An exposed stretch of protein backbone poses a particular problem for a binder. Its amide and carbonyl groups already hydrogen-bond with water, so a partner must replace those bonds while fitting the side chains around them. The site considered here, on dihydroneopterin triphosphate diphosphatase from Gammaproteobacteria, includes such a stretch, running from a loop into a strand and mixing polar with nonpolar residues.

The target sequence is: MSYKHPESVLILIHTHDQVLLLQRQDNTDFWQSVTGSLEVGETRMQAAERELAEETGIVLGEGVQLIETGRRVRFEIYPRWRHRYRPGVTHNWEYEFYLSLPTPQTVVLTEHIAQRWLPFAEAKEQASSWTNKLAIERLIAAQDTLGDSTDGRS

The starting design is a minibinder of 81 residues: MSELLIELAKVVTKESKRLVKGNKNVEFSVEIKDKKLYLYMANSKTGYVSLLMWKESKLKKEKDPEEYVKEIVRLIAKAVQ

All structures and outcomes below are computed predictions, plausible but untested by experiment.

The binder lays its third strand along the site. Its Val49 makes a backbone hydrogen bond with target Gln115, and its Leu51 and Met53 do likewise with target Leu109. From the third helix, binder Ile72 and Ile76 rest against target Gln25 and Ile113, respectively. Each variant is made by substitution in the running best, which at first is this starting binder.

The first variant combines Met53Val with Ile76Tyr. Binder Met53 lies against target Val108 and Thr110, while Ile76 meets target Ile113. By the model, this variant is far less likely to bind, and it is set aside. No reliable bound arrangement emerges. A shorter strand residue or a bulky ring on the helix could each spoil the fit, but their effects cannot be separated here.

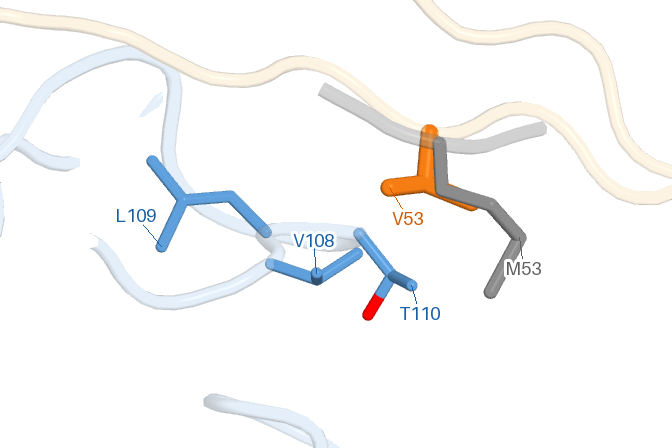
Met53Val is overlaid on the earlier design's pose, with the old side chain gray, the new one orange, and target Val108, Leu109 and Thr110 blue. Throughout, dashed lines are the polar contacts of just the one model drawn; the text goes by what most predictions agree on, which may be fewer bonds.

Met53Val is next paired with Tyr38Phe, which removes the hydroxyl from a second-strand residue touching target Val108. The pair is expected to reduce affinity greatly. Both new residues keep their predecessors' contacts, although binder Tyr48 trades its hydrogen bond to target Gln23 for contact with target Arg116. These modest shifts do not readily explain so large a loss.

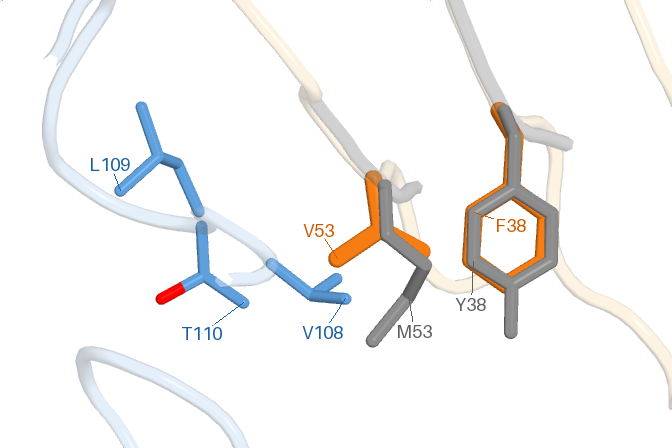
Met53Val and Tyr38Phe are shown with target Val108, Leu109 and Thr110.

Val49Ala and Leu75Ser shorten two nonpolar side chains. Binder Val49 both pairs with and leans on target Gln115, whereas Leu75, in the third helix, only grazes target Gln25, Thr28 and Ile113. Binding becomes much less likely in the model. Ala49 loses the backbone hydrogen bond, and neighbouring Tyr48 leaves target Gln23 and Ala114 for Arg116. Alanine favors strands less than valine does, so this end of the pairing may loosen, though Ser75 could also contribute.

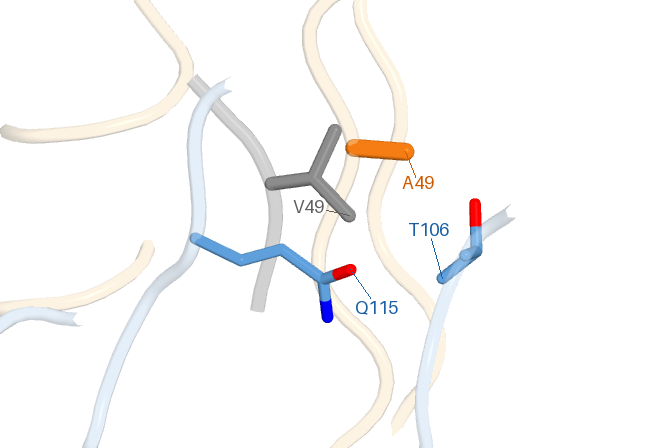
Val49Ala is shown with target Thr106 and Gln115.

Glu27Asp shortens an acidic residue in the binder's first strand that has no lasting contact with the target. Predicted affinity is essentially unchanged, and the starting design remains the running best. The aspartate also stays clear of the target, which probably explains the indifference.

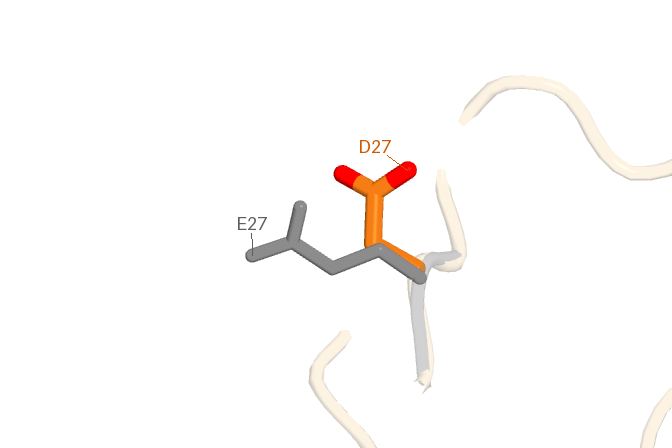
Glu27Asp is shown, with no target residue near enough to be drawn.

Leu52Arg and Tyr68Phe alter the third strand and third helix together. Binder Leu52 sits against target Leu109 and Thr110, and Tyr68 brushes target Gln25. This variant is expected to enhance affinity and becomes the running best. Arg52 preserves the leucine's packing and adds hydrogen bonds to target Gln25 and the backbone of target Thr110 and His112, while Phe68 makes no persistent contact. Elsewhere, binder Leu75 settles onto target Ile113, and binder Tyr48 moves from target Gln23 and Ala114 to Arg116. Arginine, with its hydrocarbon stem and hydrogen-donating tip, seems suited to this mixed surface, although the pair alone cannot assign credit.

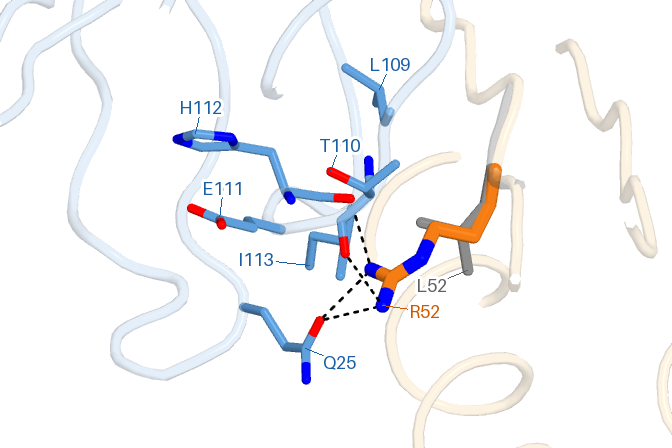
Leu52Arg is shown with target Gln25 and Leu109 through Ile113.

Met53Val is now made alone, at the binder position covering target Val108 and Thr110. The model finds the variant less likely to bind. Valine retains both contacts and the backbone bond to target Leu109, so no missing interaction accounts for the result. A short, branched side chain may simply conform to this surface less well than flexible methionine.

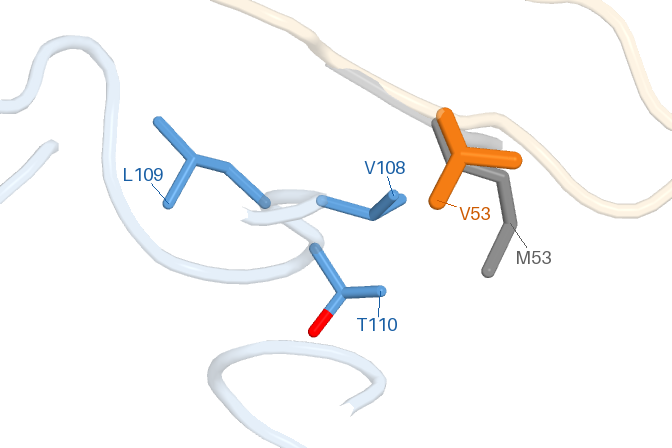
Met53Val is shown with target Val108, Leu109 and Thr110.

Leu51Ala trims a third-strand side chain that rests on target Thr106 and Val108. A large reduction in affinity is expected. Ala51 still hydrogen-bonds to the backbone of target Leu109, but both side-chain contacts disappear. Backbone pairing is apparently insufficient here without the nonpolar surface that leucine buries.

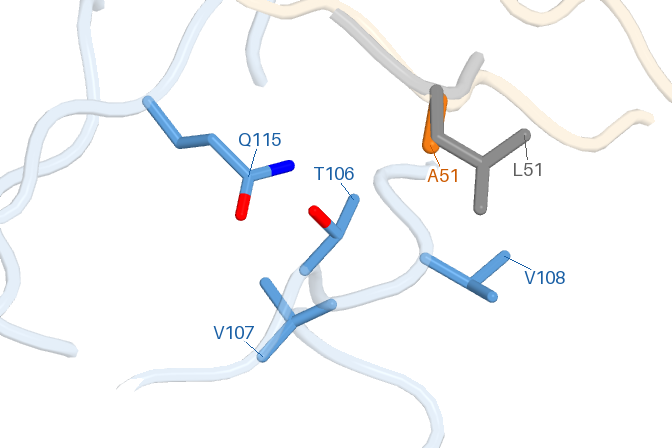
Leu51Ala is shown with target Thr106, Val107, Val108 and Gln115.

Ser50Asp and Leu75Phe change two binder residues that meet target Ile113, the serine by a hydrogen bond to its backbone and the leucine by packing. By the model, the variant is far less likely to bind. It cannot be placed on the target with confidence. Aspartate would be costly to bury and cannot donate a hydrogen bond as a hydroxyl does, while phenylalanine may crowd the interface; either could be responsible.

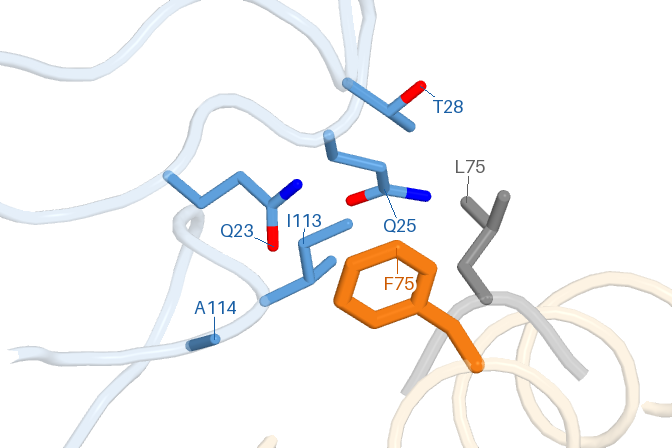
Leu75Phe is shown with target Gln23, Gln25, Thr28, Ile113 and Ala114.

Arg52Leu restores the original residue while keeping binder Phe68, removing the side chain that bonds to target Gln25, Thr110 and His112. The reversal is expected to reduce affinity, so arginine stays. Leu52 touches only target Leu109 and has none of those hydrogen bonds. Because position 52 is now isolated, the comparison supports the inference that its polar tip contributed to the earlier gain.

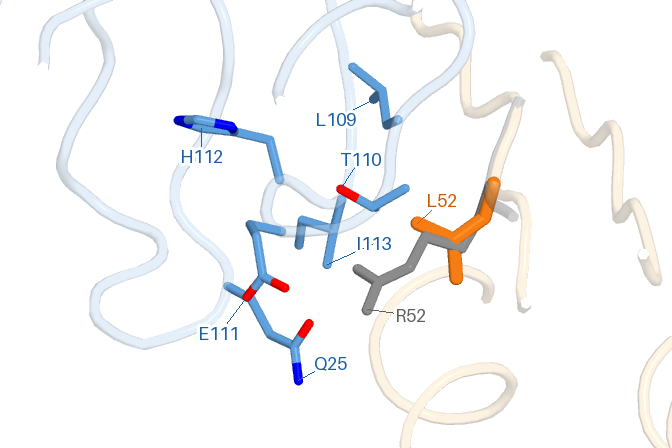
Arg52Leu is shown with target Gln25 and Leu109 through Ile113.

Ile76Leu moves a branch point in the helix residue facing target Ile113. The resulting binder is less likely to bind, according to the model. Leu76 still meets target Ile113, but binder Arg52 loses its packing against target Leu109. Since the two isomers are similarly nonpolar, shape is the likelier cause.

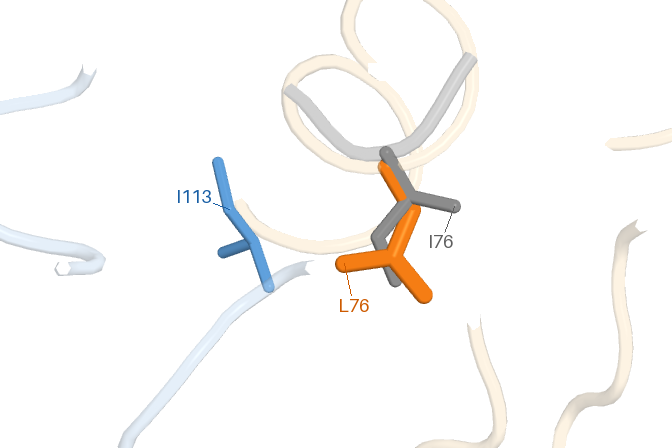
Ile76Leu is shown with target Ile113.

Ser50Thr and Leu51Gly replace adjacent strand residues, one bonded to the backbone of target Ile113 and the other covering target Thr106 and Val108. Together they are expected to reduce affinity sharply. The model yields no dependable complex. Glycine removes the side chain and makes the strand more flexible, which could suffice given the Leu51Ala result, so the effect of threonine remains unknown.

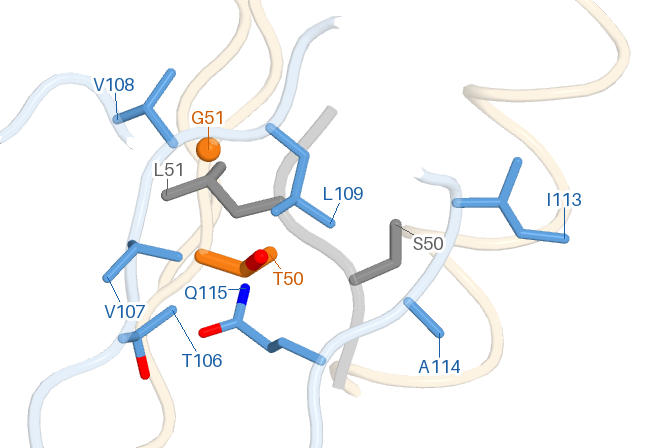
Leu51Gly and Ser50Thr are shown with target Thr106 through Leu109 and Ile113 through Gln115.

Ser50Leu and Ile76Met alter the binder's hydrogen bond to target Ile113 and its packing on the same residue. Modelled binding is much less likely. Leu50 lies against target Ala114 without the serine's hydrogen bond, and Met76 scarcely reaches target Ile113. Binder Leu75 gains contact with target Thr28, but binder Val49 loses its backbone bond to target Gln115 and binder Tyr48 leaves target Arg116. A bulky residue at position 50 may pry the strands apart, though methionine may share the blame.

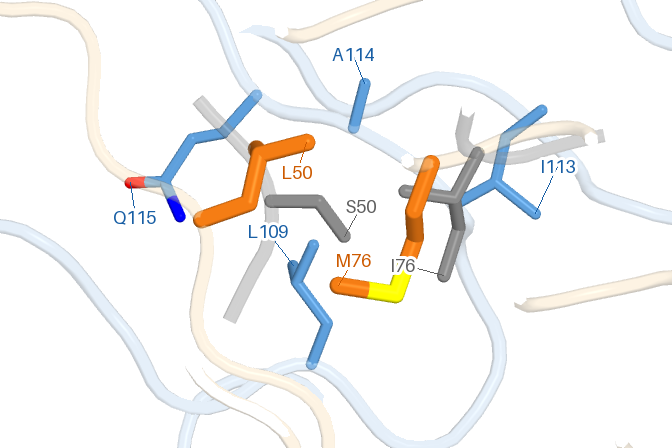
Ser50Leu and Ile76Met are shown with target Leu109, Ile113, Ala114 and Gln115.

Tyr48Lys replaces a third-strand ring that, in this comparison, both lies against and hydrogen-bonds to target Arg116. The model rates binding about as likely as before, and the substitution is not kept. Lys48 only skims target Gln115 and Arg116, which suggests that the tyrosine's contacts bring little net benefit.

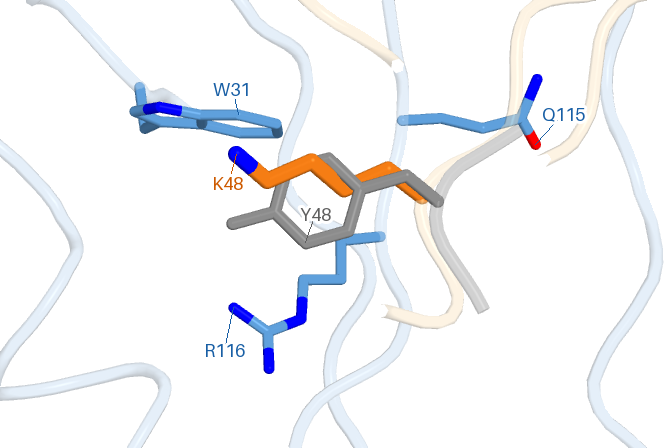
Tyr48Lys is shown with target Trp31, Gln115 and Arg116.

Ala79Ser and Gln81Asn lie near the binder's C terminus. Ala79, in the third helix, touches target Ile113, while Gln81, in the tail, has no stable partner on the target. The variant is more likely to bind, by the model, and both substitutions enter the running best. Ser79 hydrogen-bonds to target Gln23, Asn81 remains unengaged, and binder Leu51 gains contact with target Val107. Pairing a small hydroxyl with the glutamine amide is a plausible source of the gain, but neither substitution is tested alone.

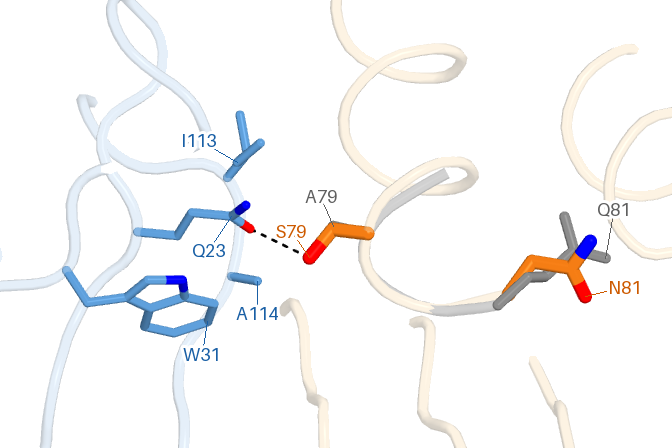
Ala79Ser and Gln81Asn are shown with target Gln23, Trp31, Ile113 and Ala114.

Tyr48Ile changes the ring that now rests against target Trp31 and Arg116. It is expected to enhance affinity and is carried forward. Ile48 keeps only the contact with target Arg116, and binder Leu51 loses target Val107, so the contacts do not explain the improvement. Isoleucine's preference for strand conformations may help, as may its compact shape.

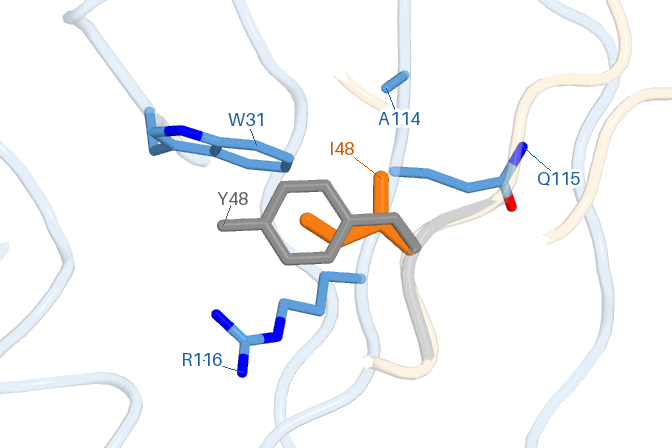
Tyr48Ile is shown with target Trp31, Ala114, Gln115 and Arg116.

Ser50Leu and Leu51Phe enlarge the serine bonded to target Ile113 and the leucine lying on target Thr106 and Val108. In the model, this variant is far less likely to bind. No trustworthy placement is found from which to read contacts. Loss of the hydroxyl, or added bulk at either position, may keep the backbones from pairing.

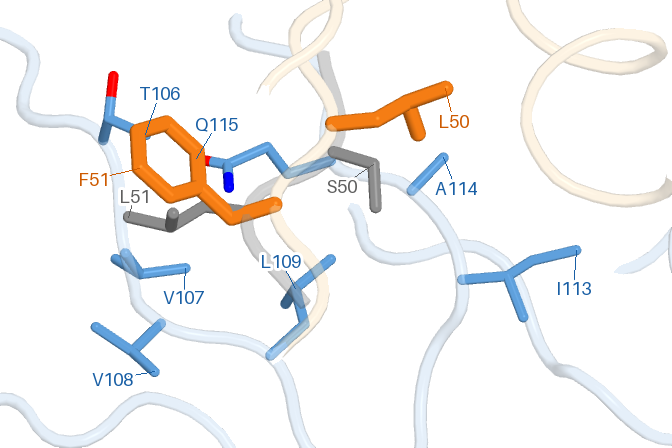
Leu51Phe and Ser50Leu are shown with target Thr106 through Leu109 and Ile113 through Gln115.

Val49Ile and Met53Gln fall toward opposite ends of the binding strand, where Val49 pairs with target Gln115 and Met53 covers target Val108 and Thr110. Little change in affinity is expected, and the running best stands. Both new residues reproduce the old contacts, including the backbone bonds. Glutamine is polar but long and flexible like methionine, so reach may matter more than hydrophobicity at position 53, unless the two substitutions offset each other.

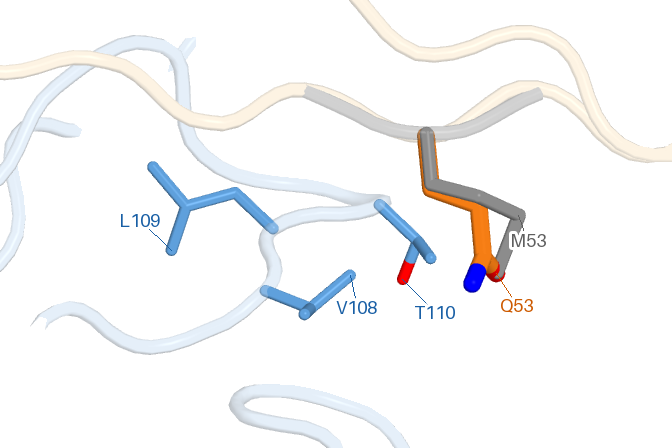
Met53Gln is shown with target Val108, Leu109 and Thr110.

Arg52Lys exchanges one cation for another at the position that packs against target Leu109 and Thr110 and bonds to target Gln25, Thr110 and His112. By the model, the variant is about equally likely to bind, and arginine is retained. Lys52 keeps the hydrogen bonds. It and binder Met53 lose their packing on target Thr110, while binder Leu51 and Leu75 pick up target Val107 and Thr28, respectively. A long side chain ending in a positively charged donor appears to serve in either form.

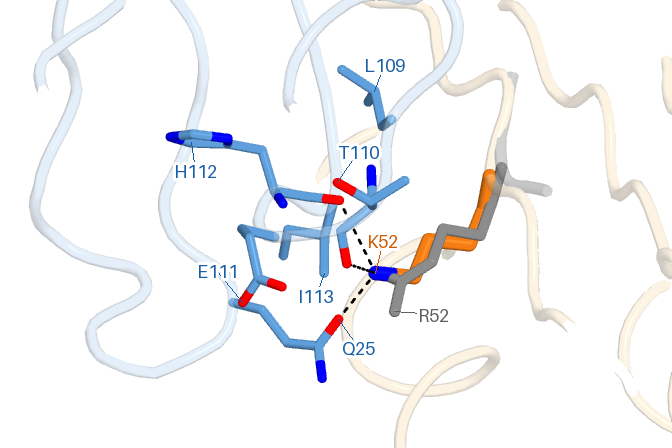
Arg52Lys is shown with target Gln25 and Leu109 through Ile113.

The best design overall carries Tyr48Ile, Leu52Arg, Tyr68Phe, Ala79Ser and Gln81Asn. By the model, it is far more likely to bind than the starting design, and its interface is predicted with confidence.

Its sequence is: MSELLIELAKVVTKESKRLVKGNKNVEFSVEIKDKKLYLYMANSKTGIVSLRMWKESKLKKEKDPEEFVKEIVRLIAKSVN

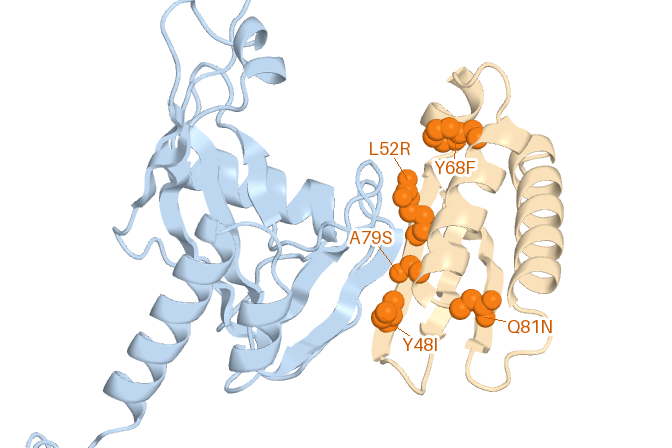
The final complex is shown with the target pale blue, the binder pale orange, and side chains that differ from the start as orange spheres.

For this target, the predictions favor a binder strand whose backbone pairs with target Gln115 through position 49 and with target Leu109 through positions 51 and 53. Along that strand they favor isoleucine at 48, valine or isoleucine at 49, a small serine at 50 to bond with the backbone of target Ile113, and leucine at 51 to cover target Thr106 and Val108. Position 52 is best filled by arginine or lysine, reaching target Gln25 and the loop backbone, and 53 by a long, flexible residue such as methionine. On the binder's helix, aliphatic residues at 72, 75 and 76 cover target Gln25 and Ile113, and serine at 79 offers a partner to target Gln23.

The predictions disfavor alanine at binder position 51, leucine at 52 or 76, and valine at 53. Replacing Ser50 or Leu75, or shrinking Val49, also looks risky, although that evidence comes only from paired substitutions.